A methionine in a loop of thioredoxin sits in the middle of the site this antibody Fv covers, between a partly hydrophobic helix and a lysine-bearing loop. All structures and effects on binding described here are computed, not measured.

The thioredoxin target: MKIEILGTGCSKCNKTKEIVEKAVKETGVDAEIIKVEDFDKILGYGVMVTPALVVDGDVKAAGKVPSVDEIKKWIKK

The starting Fv: VH: QVQLVQSGAEVKKPGASVKVSCKASGYTFTSYFIHWVRQAPGQGLEWMGYIVTATGITKYNEKFKGKATMTSDTSASTAYMELSSLRSDDTAVYYCARQEFMERGLDYWGQGTTVTVSS VL: DIVMTQSPSTLSASVGDRVTITCKASQSDDDYVAWYQQKPGKAPKLLISDGDKLQSGVPSRFSGSGSGTEFTLTISSLQPDDFATYFCQQLEDNIGTFGQGTKLEIK

The two are predicted to dock like this:
Amino acid sequence: MKIEILGTGCSKCNKTKEIVEKAVKETGVDAEIIKVEDFDKILGYGVMVTPALVVDGDVKAAGKVPSVDEIKKWIKK
Amino acid sequence: QVQLVQSGAEVKKPGASVKVSCKASGYTFTSYFIHWVRQAPGQGLEWMGYIVTATGITKYNEKFKGKATMTSDTSASTAYMELSSLRSDDTAVYYCARQEFMERGLDYWGQGTTVTVSS
Amino acid sequence: DIVMTQSPSTLSASVGDRVTITCKASQSDDDYVAWYQQKPGKAPKLLISDGDKLQSGVPSRFSGSGSGTEFTLTISSLQPDDFATYFCQQLEDNIGTFGQGTKLEIK
Repeated sequence: MKIEILGTGCSKCNKTKEIVEKAVKETGVDAEIIKVEDFDKILGYGVMVTPALVVDGDVKAAGKVPSVDEIKKWIKK
Repeated sequence: QVQLVQSGAEVKKPGASVKVSCKASGYTFTSYFIHWVRQAPGQGLEWMGYIVTATGITKYNEKFKGKATMTSDTSASTAYMELSSLRSDDTAVYYCARQEFMERGLDYWGQGTTVTVSS
Repeated sequence: DIVMTQSPSTLSASVGDRVTITCKASQSDDDYVAWYQQKPGKAPKLLISDGDKLQSGVPSRFSGSGSGTEFTLTISSLQPDDFATYFCQQLEDNIGTFGQGTKLEIK
């Protein structure tokens, strides 16, 4: 499973990374967590604001810091 | 100076289509998103969707999927919106507006294009 | 689908009054909305981005605030030029939903 956190190093982007790490730890899923900061790559997902969370190529959230429970729902098998 | 200049008013019959243009100037077109917003007579603002001008990726309000098609021509710094199968309740003013990436707001708007659908 | 509900729908006020317009989101973790002013026959004008960021050329009597699902636009002392319709907008999850608008009328 590939989890991408789109953002340019903002405080909300860092918070999102922390919550993703917590959700992966609590669910035990095998996931690669990647921070995407390249503007061209971020624009390629078509999001208008960051942070954004992408799970296996699917944009799950944009412009908010998701809750740990929301992220768990998206990463569950 | 930043400007979005839209094409002129259109009068159409039901069942026809219309393509509205939005020509941008005074800024780097591919660095901003273009949103489309409609306003029926006497009504509020209704968000239709946006296009990422750099890539052509679009996002539509579900209500307008199949009705609206958004495109852009980066060489002409112009965004387009086509409305198909026009009905009388498509009568409205249609605005284009730009969004800077990461900004939560549409900072510059076109003057609006009135589309009238009548038999 | 996100619904943005503004209140009041119509507000009558006098020059010099302090007014507050409220916008409620049906769902959101984000504390930020945009606010627009629209005069008859004109395109909307962005007043506030990111919940509280005053746009260039907008008078300082305009301010935005709010958190969670409730956001406000405040005009501290109404001027004649401020009688218009006001809209909030939420930009979240690749959706740009507007509130239904608040018409501010002269008393």

Numbering is sequential along each chain; antibody residues carry VH or VL, and unprefixed residues are the target's. That methionine, Met48, starts out surrounded by VH Phe33, VH Tyr50, VH Gln99, VH Phe101 and VL Leu91. CDR-H2 lies over Gly44 and Gly46, while acidic VL residues face Lys12 and Lys64.

VH Ala54Lys + VH Ile57Val is computed to be favorable and becomes the parent. In CDR-H2, the lysine forms a salt bridge with Asp40 where alanine had no steady contact, while the shorter valine keeps Gly46 but lets go of Gly44. The charge pair is the likelier source of the gain, though neither edit is tested alone.

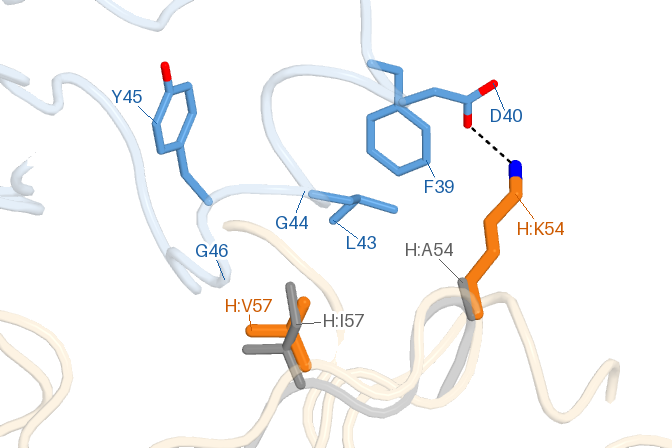
VH Ala54Lys and VH Ile57Val near Asp40, Gly44 and Gly46, with old side chains gray, new ones orange and target residues blue. Throughout, dashed lines are the polar contacts of just the one model drawn; the discussion ignores those that don't recur across predictions.

VH Tyr50Phe + VL Leu91Thr is predicted to destabilize the complex, so the parent stays. Phenylalanine still lies against Gly46 and Met48 but lacks the hydroxyl that bonded to the Gly46 backbone. In CDR-L3, threonine gives up leucine's contact with Met48. Either loss could matter.

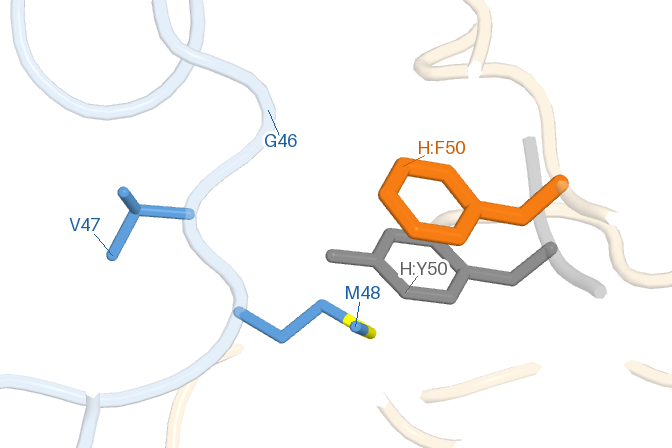
VH Tyr50Phe beside Gly46, Val47 and Met48.

VH Arg104Glu + VL Leu91Lys is computed to be strongly unfavorable. In the parent, the CDR-H3 arginine touches Val49 and bonds to the Gly63 backbone, and the leucine meets Met48. The variant cannot be placed reliably, so the cost of putting new charges beside these hydrophobic residues is only an inference.

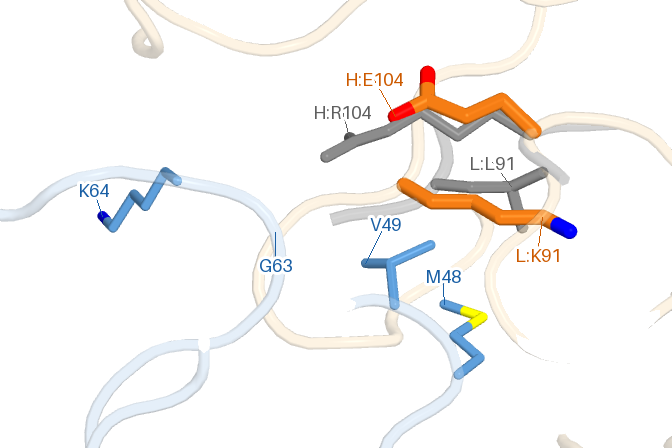
VH Arg104Glu and VL Leu91Lys laid onto the parent's pose, near Met48, Val49 and Gly63.

For VH Met102Thr + VL Tyr32Gln, the prediction is unfavorable. Threonine preserves the main-chain hydrogen bond to Met48 but loses methionine's packing against Val49 and Thr50, and glutamine drops a marginal contact with Lys12. New bonds from VH Gln99 and VL Asn94 to the Met48 backbone apparently do not compensate.

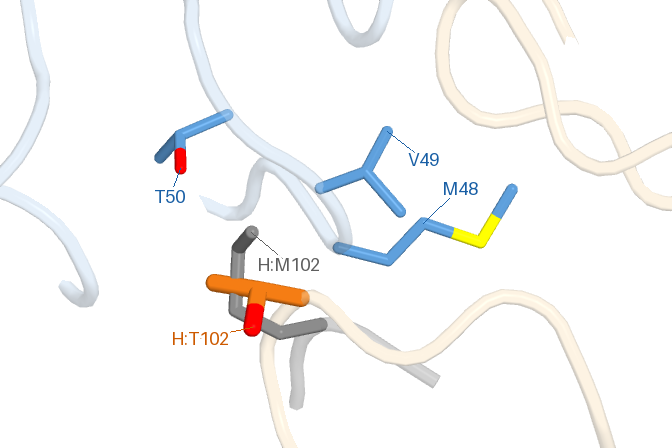
VH Met102Thr alongside Met48, Val49 and Thr50.

VH Thr55Tyr + VH Gln99Tyr is predicted to stabilize the complex greatly, and both edits are carried forward. VH Tyr55 extends threonine's Leu43 contact to Gly44, while VH Tyr99 keeps the packing against Met48 and adds a bond to its backbone. The neighbors adjust: VH His35 reaches Met48, VH Phe101 reaches Thr50 and VL Tyr32 reaches Val49, as VH Met102 loses its contacts. The larger rings plausibly fill the interface better, but their shares cannot be separated.

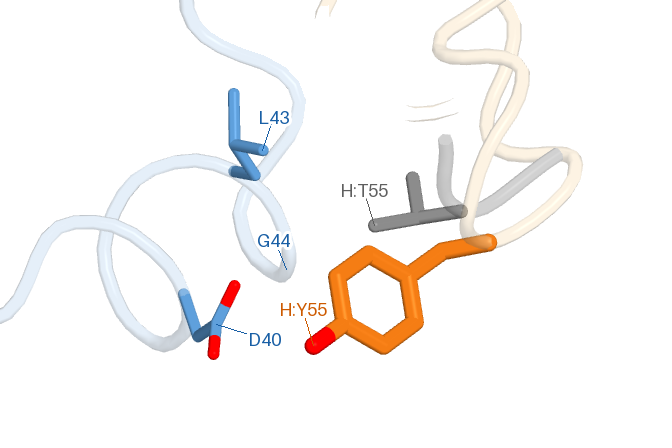
VH Thr55Tyr near Asp40, Leu43 and Gly44.

VL Asp30Tyr is computed to be about neutral and is not kept. The CDR-L1 aspartate only grazes Gly63 in this parent; tyrosine rests against Lys64, with no evident benefit.

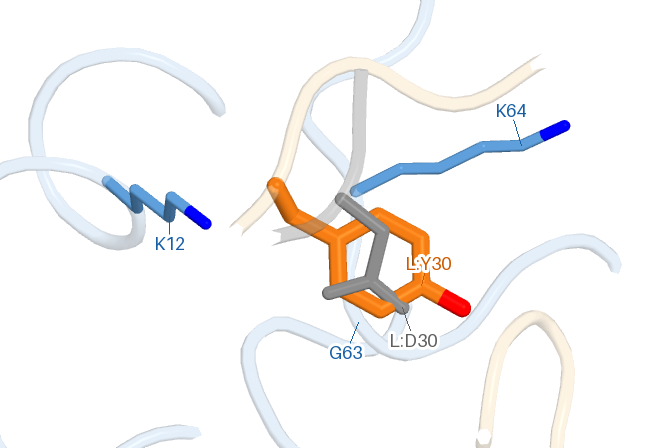
VL Asp30Tyr with Lys12, Gly63 and Lys64.

VL Asp30Tyr + VL Asn94Arg is predicted to destabilize the complex severely. Since the tyrosine alone is neutral, suspicion falls on the arginine. It touches Gly46, Val47 and Val59 but forfeits asparagine's packing and backbone hydrogen bond at Met48. VL Glu92 and VL Asp93 also lose their salt bridges to Lys64, suggesting that a long cation disturbs this acidic loop.

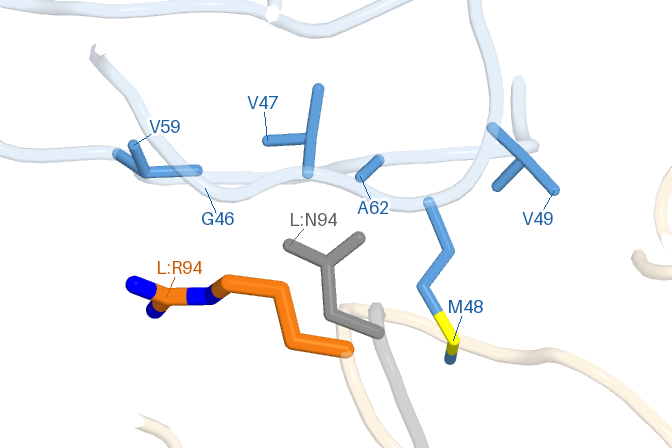
VL Asn94Arg among Gly46, Val47, Met48 and Val59.

VL Leu91Val + VL Gly96Ile is computed to be unfavorable. Valine retains Met48 and Val49, and isoleucine meets Met48 more fully than glycine did. Elsewhere contacts are traded: VL Asp29 gains a salt bridge to Lys12, while VL Glu92 loses its bridge to Lys64 and VL Tyr32 leaves Val49. These mixed changes do not clearly explain the result.

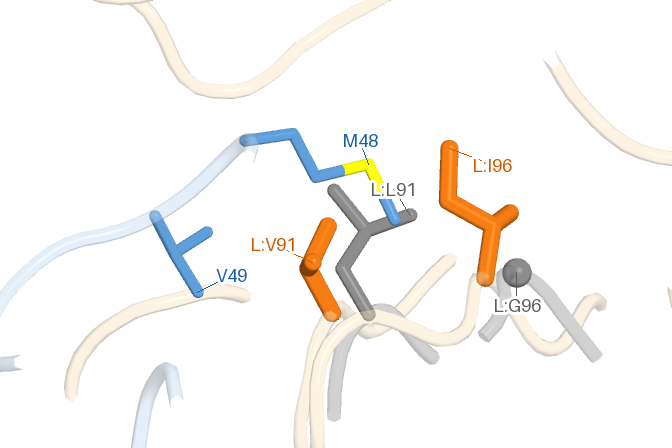
VL Leu91Val and VL Gly96Ile beside Met48 and Val49.

VH Met102Phe is predicted to stabilize the complex and joins the parent. The methionine has no steady partner by this stage, whereas phenylalanine reaches Phe39 on the helix. With no other contact changing, packing between the two rings is the probable reason.

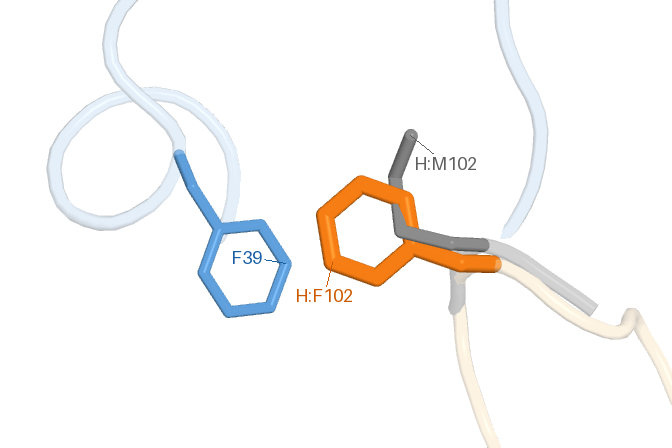
VH Met102Phe next to Phe39.

VH Tyr99Asp + VL Leu91Val is computed to be highly unfavorable. No dependable model of the complex emerges. Both parent residues lie against Met48, and replacing tyrosine's ring and hydrogen-bond donor with a short carboxylate would be expected to suit it poorly, though the valine may contribute.

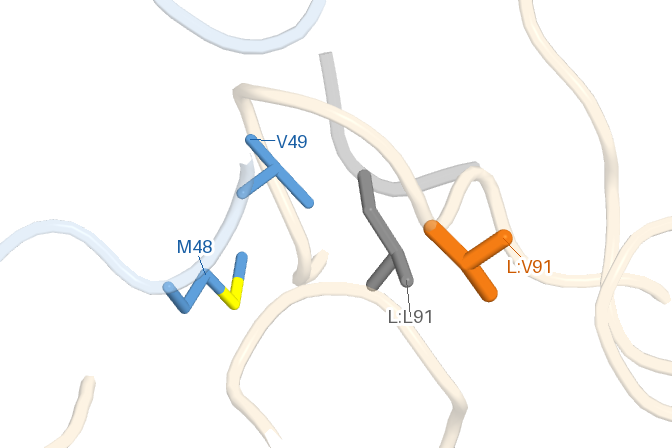
VL Leu91Val laid onto the parent's pose, near Met48 and Val49.

With VH Ser31Asn + VL Asp31Glu, predicted stability is essentially unchanged, and the parent stands. Serine and asparagine in CDR-H1 both merely brush Phe39. Glutamate loses aspartate's salt bridge to Lys12, which suggests that this pair contributes little.

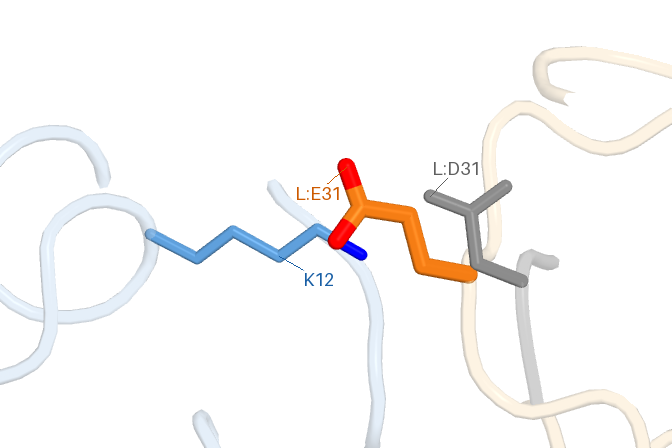
VL Asp31Glu near Lys12.

VH Tyr55Leu + VL Asn94Val is predicted to be strongly destabilizing. Leucine only skims Leu43 and Met48, where tyrosine bonded to Asp40 and covered Leu43 and Gly44. Valine loses asparagine's hold on Val47 and Met48. The Fv shifts, and VH Tyr50 loses its bond to Gly46, as though the replaced residues had helped set the orientation.

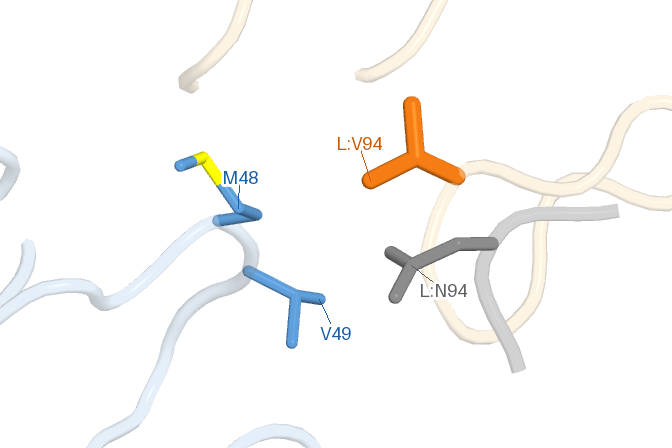
VL Asn94Val near Met48 and Val49, with the parent laid onto the variant's pose.

The single edit VH Val52Leu is computed to be very unfavorable. Valine touches both Leu43 and Gly46; leucine keeps only Leu43, and VH Tyr50 also stops packing against Gly46. Although VL Asp30 and VH Phe101 gain contacts, the fit over this glycine seems too close for a longer, differently branched side chain.

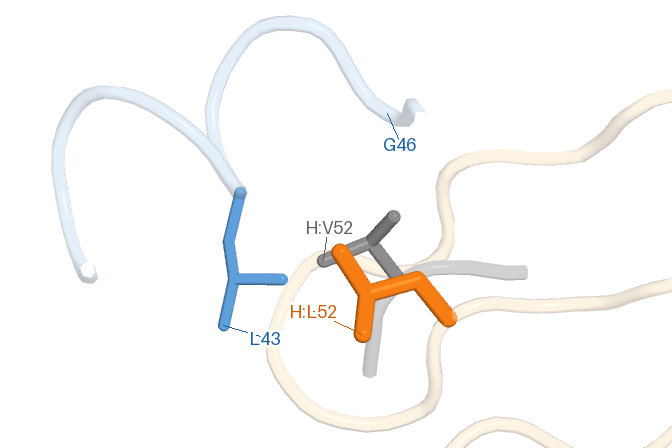
VH Val52Leu beside Leu43 and Gly46.

VL Glu92Gln + VL Asp93Glu comes out roughly neutral in the computation and is not carried forward. Glutamine surrenders a salt bridge to Lys64, but VL Glu93 maintains the other, along with the hydrogen bonds to the Ala62 backbone. One acid facing Lys64 may be enough.

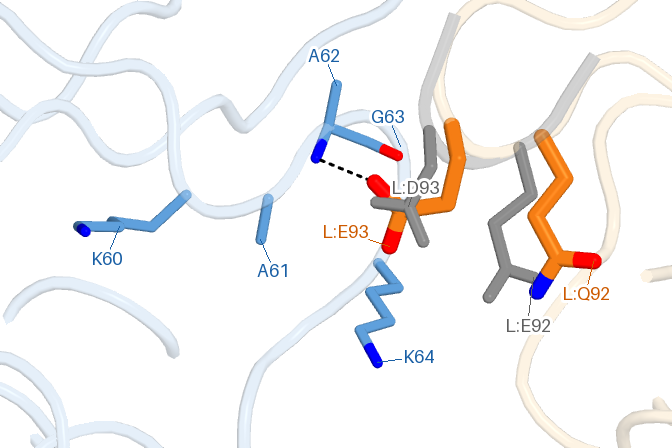
VL Glu92Gln and VL Asp93Glu along the loop from Lys60 to Lys64.

VH Tyr50Met + VL Glu92Gln is predicted to destabilize the complex. Methionine still touches Gly46 but loses both the bond to its backbone and the Met48 contact, while glutamine again gives up a salt bridge. Because that glutamine is tolerated in the previous variant, the missing tyrosine is the likelier cause.

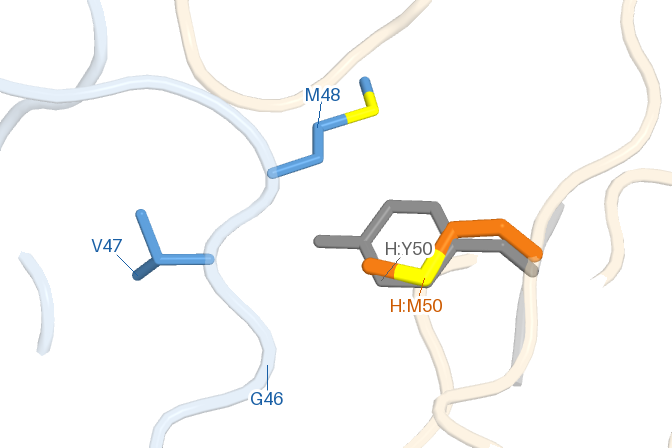
VH Tyr50Met with Gly46, Val47 and Met48.

VH Val57Ile + VL Glu92Val is computed to be favorable, and both edits are kept. Isoleucine, the starting residue, again spans Gly44 as well as Gly46. Valine stays against Lys64 without a salt bridge, leaving that role to VL Asp93. Some packing is lost elsewhere, and neither edit can be credited alone.

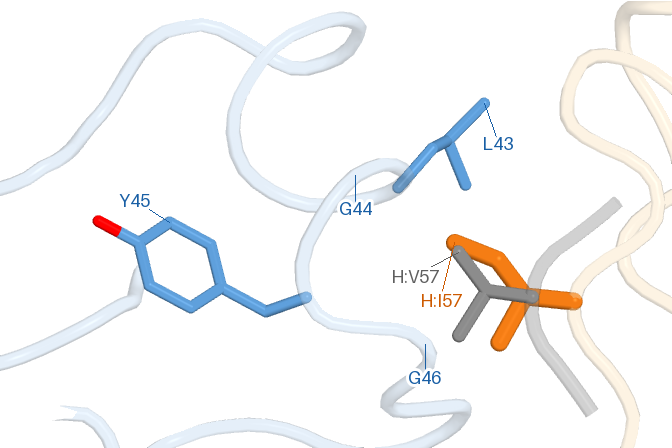
VH Val57Ile near Gly44, Tyr45 and Gly46.

This last variant is the best overall, with a confidently modelled interface and a predicted stability far above that of the start. It differs from the start by VH Ala54Lys + VH Thr55Tyr + VH Gln99Tyr + VH Met102Phe + VL Glu92Val.

Its sequence: VH: QVQLVQSGAEVKKPGASVKVSCKASGYTFTSYFIHWVRQAPGQGLEWMGYIVTKYGITKYNEKFKGKATMTSDTSASTAYMELSSLRSDDTAVYYCARYEFFERGLDYWGQGTTVTVSS VL: DIVMTQSPSTLSASVGDRVTITCKASQSDDDYVAWYQQKPGKAPKLLISDGDKLQSGVPSRFSGSGSGTEFTLTISSLQPDDFATYFCQQLVDNIGTFGQGTKLEIK

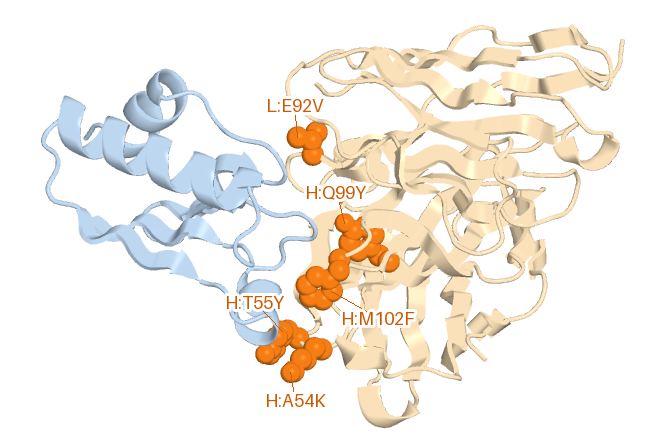
The final complex, with thioredoxin pale blue, the Fv pale orange and side chains that differ from the start as orange spheres.

The predictions favor a binder that encloses Met48 in aromatic and aliphatic side chains while hydrogen bonding to the backbone of its loop. VH Phe33, VH Phe101 and VL Leu91 supply packing, and VH Tyr50, VH Tyr99 and VL Asn94 supply the bonds. Along the helix, they favor rings at VH Tyr55 and VH Phe102, with VH Lys54 opposite Asp40. Over the glycines, the beta-branched VH Val52 and VH Ile57 fit well. On the far loop, an acid at VL 93 serves Ala62 and Lys64, and a second acid appears dispensable, as does the salt bridge to Lys12.

The predictions argue against leucine at VH 52, replacing the three VH tyrosines or VL Asn94, and bringing new charges close to Met48 and Val49. Most of these preferences come from paired edits; those for valine at VH 52 and phenylalanine at VH 102 rest on single ones.